User: The target is a DUF7448 domain-containing protein from Lactobacillales. Its site is mostly loops, mixing exposed aromatic rings with acidic side chains and open backbone. How can a helical minibinder cover the rings while accommodating the polar groups?

Target: MKRINELSNNSLVLVDGTTINFECTDADCCASADGTWESATADGLITDVQLVDVKEDEEAWGGTQMIAKLVVMHDQNPIAQARLRADNGNGDYYFSVLSVFVNGEEVGKILESYYD

Starting binder: NLAAIRAIHKNLIALLKANPEKEKKYKPKYVDPIFKLYKEIMEAEKKGKKGDEKLEKEFIKLAKEFLKALAQ

Co-folded model of the target and the binder:
């Protein structure tokens, strides 16, 4: 049973000490990826996690940015959310990968962008 | 002049797509530095800030050097 304690240093920290954060794990040159926790409800009981609002935006300089929201739920109520992004830089030659880290260990890729 | 910088960037992309072996050869010396400068210039323009003539001059300088290297 997982409950939210706080946001600290761009990590979601659970009552049992578990930390959840995002880091760019692969990128070429001018591409970047990041994730930012925007809000969290202390003592919120986690029942589900959803990746929503996945969309692709064109960059003004000719590349592509993938954007998504990670929403942590208690039943139907959002209790935390993070903004996620990954871009492929400019010029159709670059890429980036955003991964989820739990207790400092990469557990998987969550968002990526490739040149098209 | 931002219009000239956008035109150079577009032409460089077309040249690189047509010459993948030269893209690989010149990536660390020319391609990546040029596109980093372009990104900085366009991000400043997007925020409504004054153009940085130093960045624009360096972009044009490197682009000219790269085009000269491609002609050899």
């Amino acid at each position: 049973m997982k409950r939210i304690n706080e946001l600290s240093n761009n990590s979601l920290v659970l009552v049992d000490g578990t930390t959840i954060n995002f880091e760019c794990t692969d990128a070429d040159c001018c591409a970047s990826a990041d994730g930012t926790w925007e809000s969290a409800t202390a003592d919120g009981l986690i029942t589900d996690v959803q990746l929503v609002d996945v969309k692709e935006d064109e960059e003004a300089w000719g590349g592509t940015q993938m954007i998504a929201k990670l929403v942590v739920m208690h039943d139907q109520n959002p209790i935390a959310q993070a903004r996620l992004r990954a871009d492929n830089g400019n010029g159709d030659y670059y890429f980036s990968v955003l991964s989820v880290f739990v207790n400092g260990e990469e557990v998987g890729k969550i968002l990526e962008s490739y040149y098209d | 002049n931002l219009a000239a910088i956008r035109a150079i960037h577009k032409n460089l992309i077309a040249l690189l797509k047509a010459n993948p072996e030269k893209e690989k050869k010149y990536k660390p010396k020319y391609v990546d530095p040029i596109f980093k400068l372009y990104k900085e210039i366009m991000e400043a323009e997007k925020k409504g800030k004054k153009g940085d003539e130093k960045l624009e001059k360096e972009f044009i300088k490197l682009a000219k050097e790269f085009l000269k290297a491609l002609a050899q």

Model: All structures and binding effects here come from prediction, not from laboratory measurement. The starting binder uses two helices. The first lies against target Gly91 and Tyr93, while the second runs from target Tyr93 and Tyr94, past Asp28, Cys29, Cys30 and Asn90, to Trp61. Each design adds binder swaps to the best design so far and is compared with it.

User: What do Lys17Glu and Val31Phe do to the starting binder?

Model: Predicted affinity falls, and the complex has no reliable arrangement. Lys17 originally rests on target Tyr93 and makes a backbone hydrogen bond with it, while Val31 grazes target Tyr94. Added negative charge near an acidic site, or a bulky ring, could be responsible.

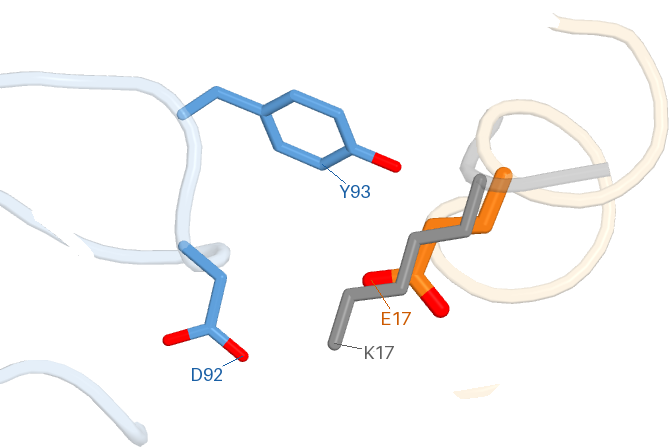
Lys17Glu overlaid on the earlier pose near target Asp92 and Tyr93, with the old side chain gray, the new orange and target residues blue. The close-ups each come from a single predicted structure, whose polar contacts are dashed; the text counts only contacts that most of the models share.

User: How about Ile13Leu with Leu16Ala?

Model: Predicted binding is improved, making this the best design so far. In the first helix, Leu13 packs against target Gly91 and Tyr93, and the smaller Ala16 still touches Tyr93. Binder His9, Lys17 and Glu23 gain hydrogen bonds to target Asn90, Gly91 and Tyr93, respectively, although Lys17 loses its earlier one. The pair may let the helix settle more closely.

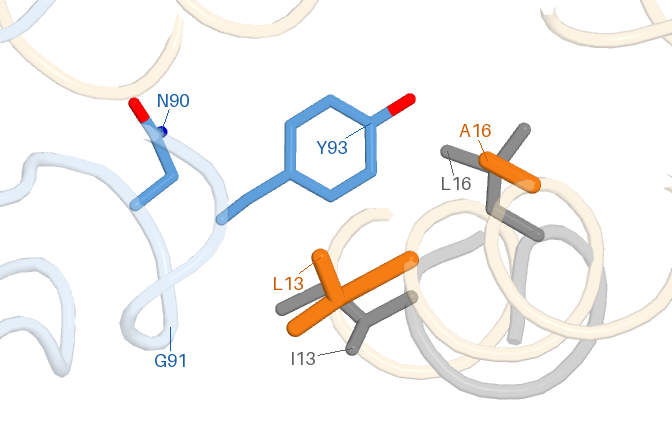
Ile13Leu and Leu16Ala beside target Asn90, Gly91 and Tyr93.

User: And adding His9Asn and Ala44Leu?

Model: That is a predicted loss. Asn9 keeps histidine's hydrogen bond to target Asn90, and position 44 makes no lasting contact either way. Binder Phe35 loses a backbone hydrogen bond to Asn90, but packing grows elsewhere, so the cause is unclear.

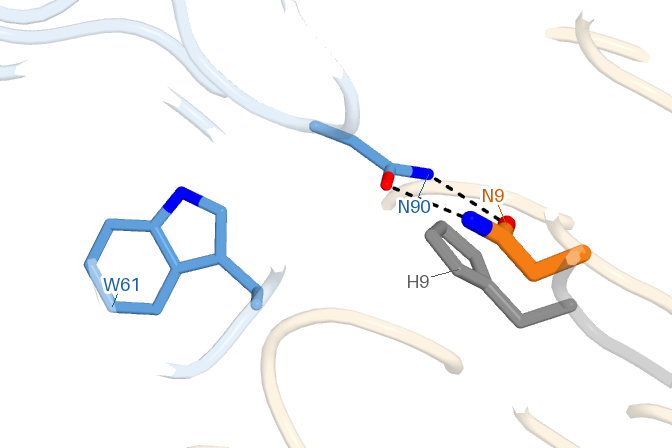
His9Asn near target Trp61 and Asn90.

User: What about Leu13Met, Lys27Ile and Lys46His?

Model: Predicted affinity falls sharply, with no dependable pose. Isoleucine cannot keep Lys27's salt bridge to target Asp28, and methionine may fit Leu13's place against target Gly91 and Tyr93 less well. Lys46 only brushes the target to begin with.

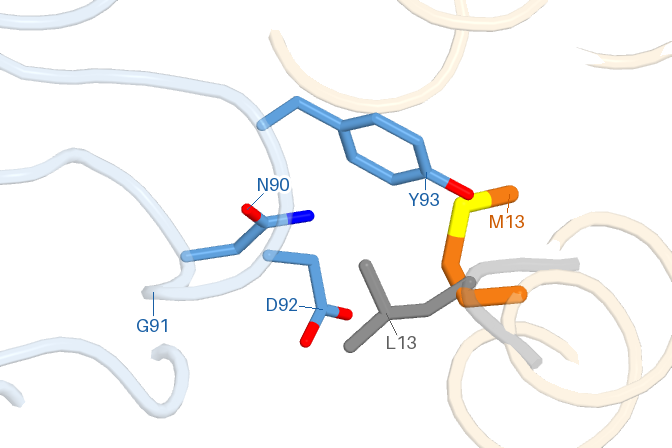
Leu13Met beside target Asn90, Gly91, Asp92 and Tyr93.

User: Suppose the swaps are His9Asn, Asp32Asn and Asp52Lys.

Model: The combination is computed to be unfavorable. Asn32 removes a like-charge pairing with target Asp28 while keeping the contact with target Cys29 and hydrogen bond to Tyr94. Asn9 still bonds to target Asn90, and loop position 52 makes no stable contact. Binder Phe35 again loses its backbone bond, which may offset any charge relief.

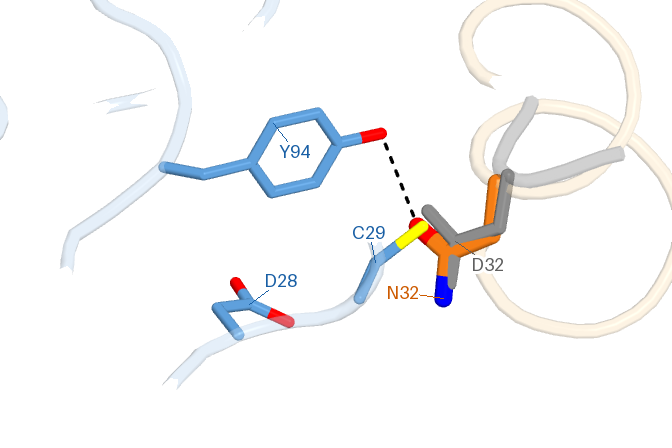
Asp32Asn near target Asp28, Cys29 and Tyr94.

User: What comes of His9Tyr, Ala16Val and Lys17Pro?

Model: They are predicted to diminish binding greatly, leaving the pose uncertain. All three alter first-helix contacts, with target Asn90, Gly91 and Tyr93. Proline lacks the backbone NH a helix needs, and the other two add bulk, so several causes are plausible.

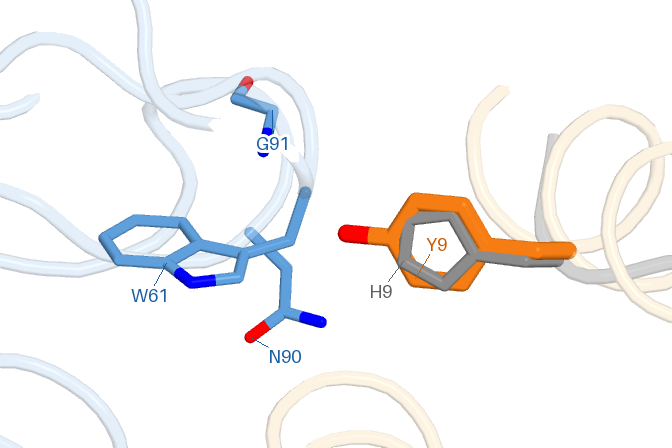
His9Tyr overlaid on the earlier pose near target Trp61, Asn90 and Gly91.

User: And Asp32Asn with Lys39Met?

Model: This is a large predicted loss, without a trustworthy pose. In the second helix, Lys39 hydrogen-bonds to the backbone of target Cys30 and lies against Trp61. Methionine cannot donate that bond, but with Asp32 also changed beside target Tyr94, neither swap can be singled out.

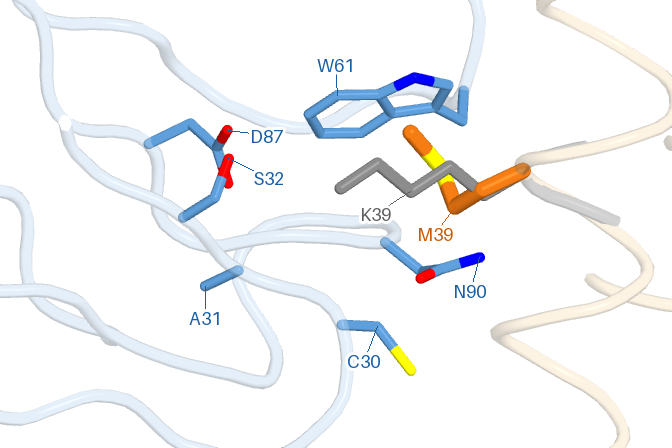
Lys39Met overlaid on the earlier pose near target Cys30, Trp61, Asp87 and Asn90.

User: How do Leu13Phe and Lys39Asn fare?

Model: Predicted binding is greatly reduced, and no clear pose emerges. Phenylalanine may be too large for Leu13's spot by target Gly91, while asparagine may be too short and polar to cover target Trp61 as lysine does.

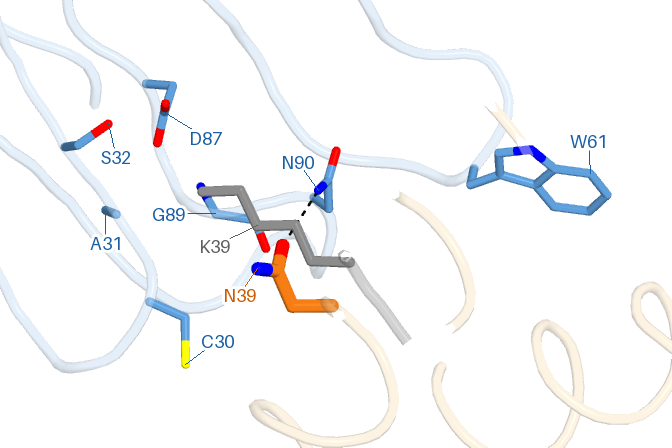
Lys39Asn near target Cys30, Trp61, Gly89 and Asn90.

User: What about Glu23Asn and Met42Arg?

Model: Predicted affinity falls. Asn23 keeps the hydrogen bond to target Tyr93 but loses glutamate's packing there. Arg42 still lies on target Trp61, yet binder Lys39 leaves that ring, and Lys17 loses its bond to target Gly91. New contacts, including a hydrogen bond from binder Glu45 to Trp61, apparently do not compensate.

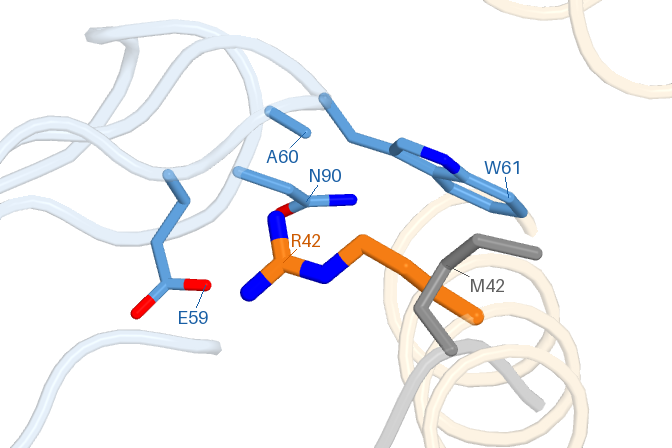
Met42Arg beside target Glu59, Ala60, Trp61 and Asn90.

User: And Leu13Glu with Ala16Tyr?

Model: The pair is computed to be strongly unfavorable, and its placement is unresolved. Leu13 and Ala16 both touch target Tyr93. Putting a charge and a large ring there probably spoils a close nonpolar fit.

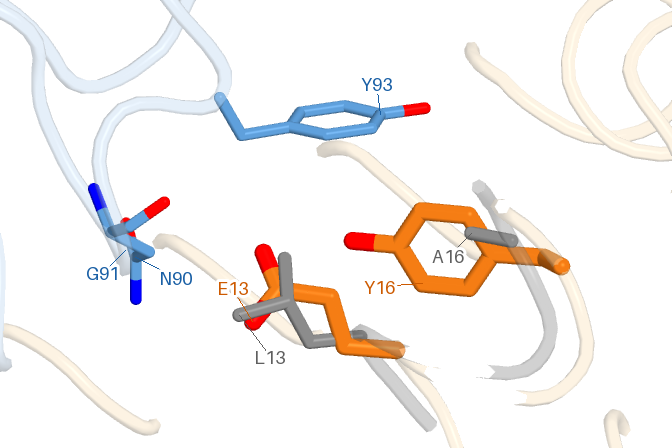
Leu13Glu and Ala16Tyr overlaid on the earlier pose near target Asn90, Gly91 and Tyr93.

User: What happens with His9Asn and Lys39Met together?

Model: They give a predicted gain, and this becomes the best design so far. Asn9 retains the bond to target Asn90. Met39 trades lysine's hydrogen bond for packing against target Cys30, Trp61, Gly89 and Asn90, suggesting that a flexible nonpolar chain fills this hollow well. Both swaps also appear in losing designs, so their partners matter and neither earns sole credit.

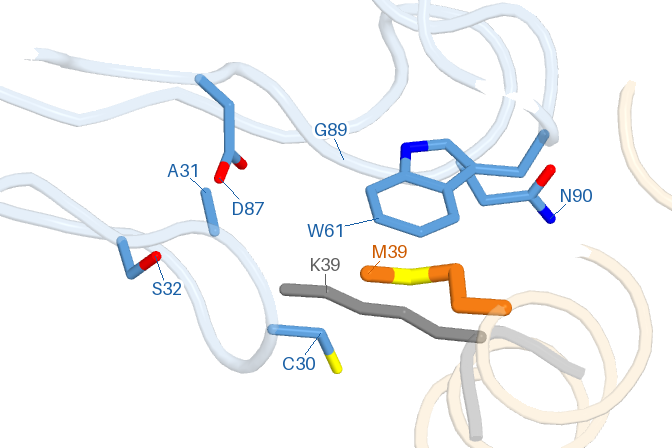
Lys39Met among target Cys30, Trp61, Gly89 and Asn90.

User: From there, what do Leu13Thr and Lys46Arg do?

Model: Predicted affinity drops steeply. Leu13 now packs against target Asn90 and Tyr93, whereas threonine only skims Asn90. Arg46 keeps lysine's contact with target Ala60, so the shortened side chain at 13 is the likelier cause.

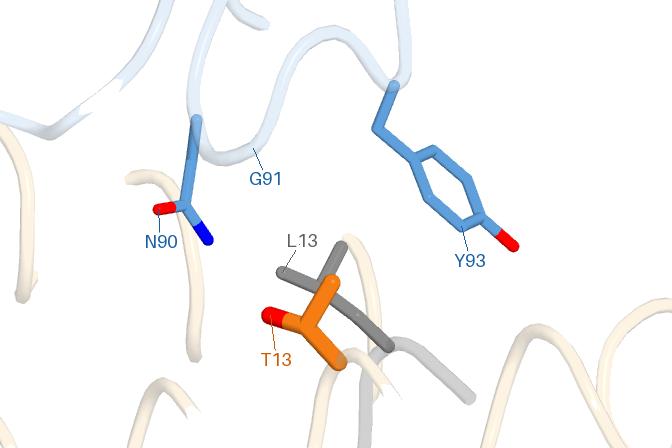
Leu13Thr near target Asn90, Gly91 and Tyr93.

User: How about Leu13Ala, Lys36Phe and Met39Leu?

Model: Predicted binding is much reduced, with no credible pose. Alanine lacks Leu13's reach, phenylalanine adds bulk where Lys36 meets target Cys30, and branched leucine may not follow methionine's path between target Cys30 and Trp61.

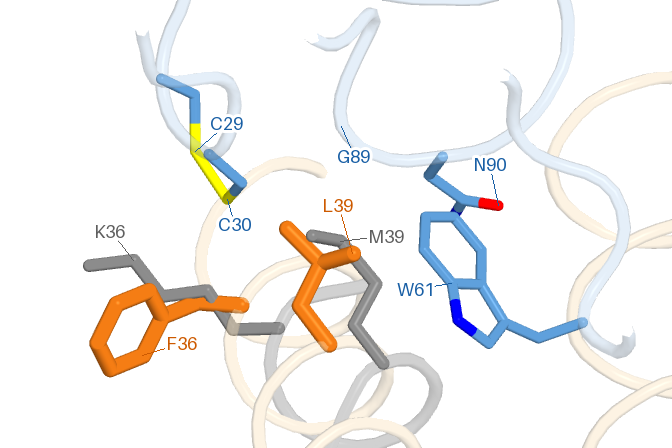
Met39Leu and Lys36Phe near target Cys29, Cys30, Trp61, Gly89 and Asn90.

User: And Phe35Glu with Met39Gln?

Model: A large predicted loss follows, and the pose is undetermined. Phe35 covers target Asn90, Tyr93 and Tyr94, and Met39 continues that surface toward Trp61. Polar replacements would likely be costly to bury in the middle of the interface.

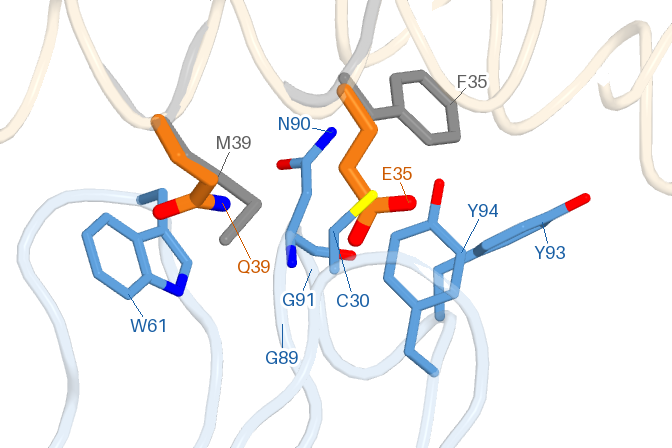
Met39Gln and Phe35Glu overlaid on the earlier pose near target Trp61, Asn90, Tyr93 and Tyr94.

User: What about Lys27Ser and Met39Lys?

Model: These are predicted to diminish binding severely. Ser27 gives up the salt bridge to target Asp28. Lys39 regains its bond to target Cys30 and pairs with Asp87, but approaches positive Arg85 and loses methionine's packing on Gly89 and Asn90. Either swap could contribute.

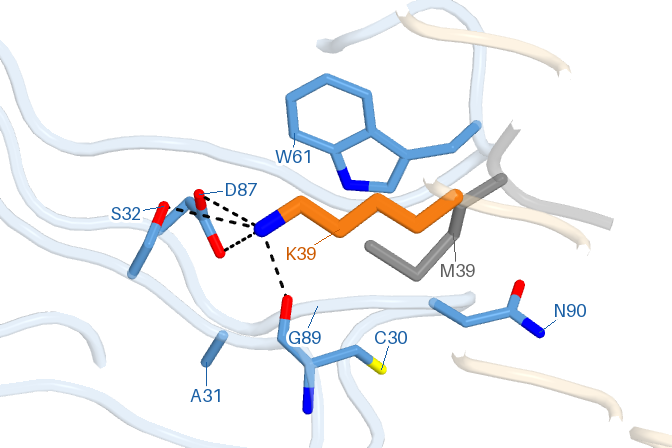
Met39Lys near target Cys30, Trp61, Asp87, Gly89 and Asn90.

User: And Leu13Glu with Glu23Asp?

Model: Predicted affinity falls a long way. Glu13 touches target Gly91 but no longer Asn90 or Tyr93, while Asp23 preserves both packing and hydrogen bonding with Tyr93. That points toward the loss of leucine.

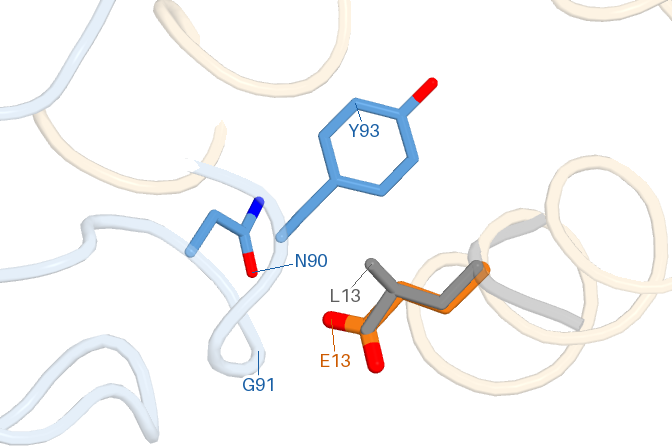
Leu13Glu beside target Asn90, Gly91 and Tyr93.

User: What do Ala4Leu, Ala18Ser and Val31Ile do?

Model: They are predicted to boost binding, and all are kept. Positions 4 and 18 make no sustained target contact. Ile31 rests on target Tyr93 as valine does, and binder Lys17 regains packing on that ring and its bond to target Gly91. The extra carbon may tighten the fit, though no design isolates it.

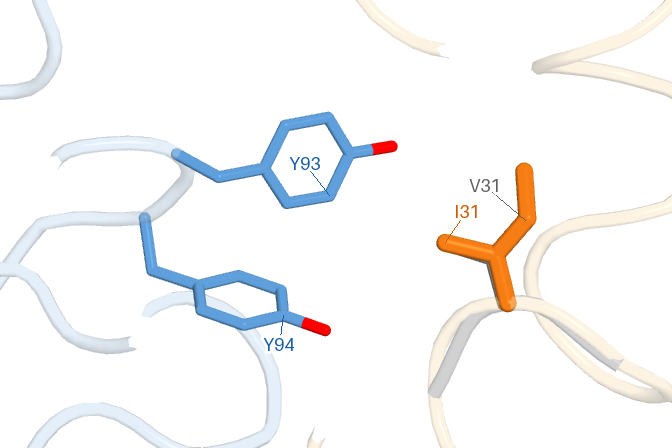
Val31Ile beside target Tyr93 and Tyr94.

User: Which design is best overall, and what does this target want?

Model: That last design is best, with a confidently modelled interface and a large predicted gain over the start. It carries Ala4Leu, His9Asn, Ile13Leu, Leu16Ala, Ala18Ser, Val31Ile and Lys39Met.

Final binder: NLALIRAINKNLLALAKSNPEKEKKYKPKYIDPIFKLYMEIMEAEKKGKKGDEKLEKEFIKLAKEFLKALAQ

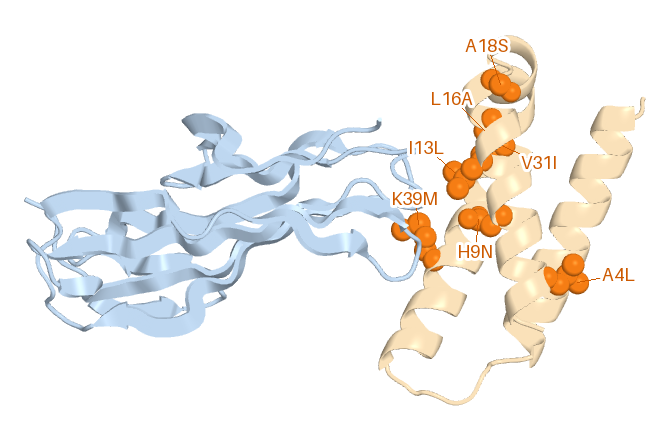
The final complex, with the target pale blue, the binder pale orange and side chains that differ from the start as orange spheres.

The predictions favor covering two aromatic patches. Around target Tyr93, they favor binder Leu13, a small residue at 16, an aliphatic one at 31 and the ring of Phe35. Around target Trp61, they favor flexible, nonpolar Met39, flanked by binder Tyr38 and Met42. Polar partners line the edges: binder Asn9 with target Asn90, Lys17 with the target Gly91 backbone, Glu23 with target Tyr93, Lys27 with target Asp28, and Asp32 with target Tyr94.

Because the swaps come in groups, individual preferences remain inferences. Still, the predictions argue against replacing Leu13, adding bulk at 16, putting proline in the first helix, making 35 and 39 polar, or giving up the salt bridge at 27.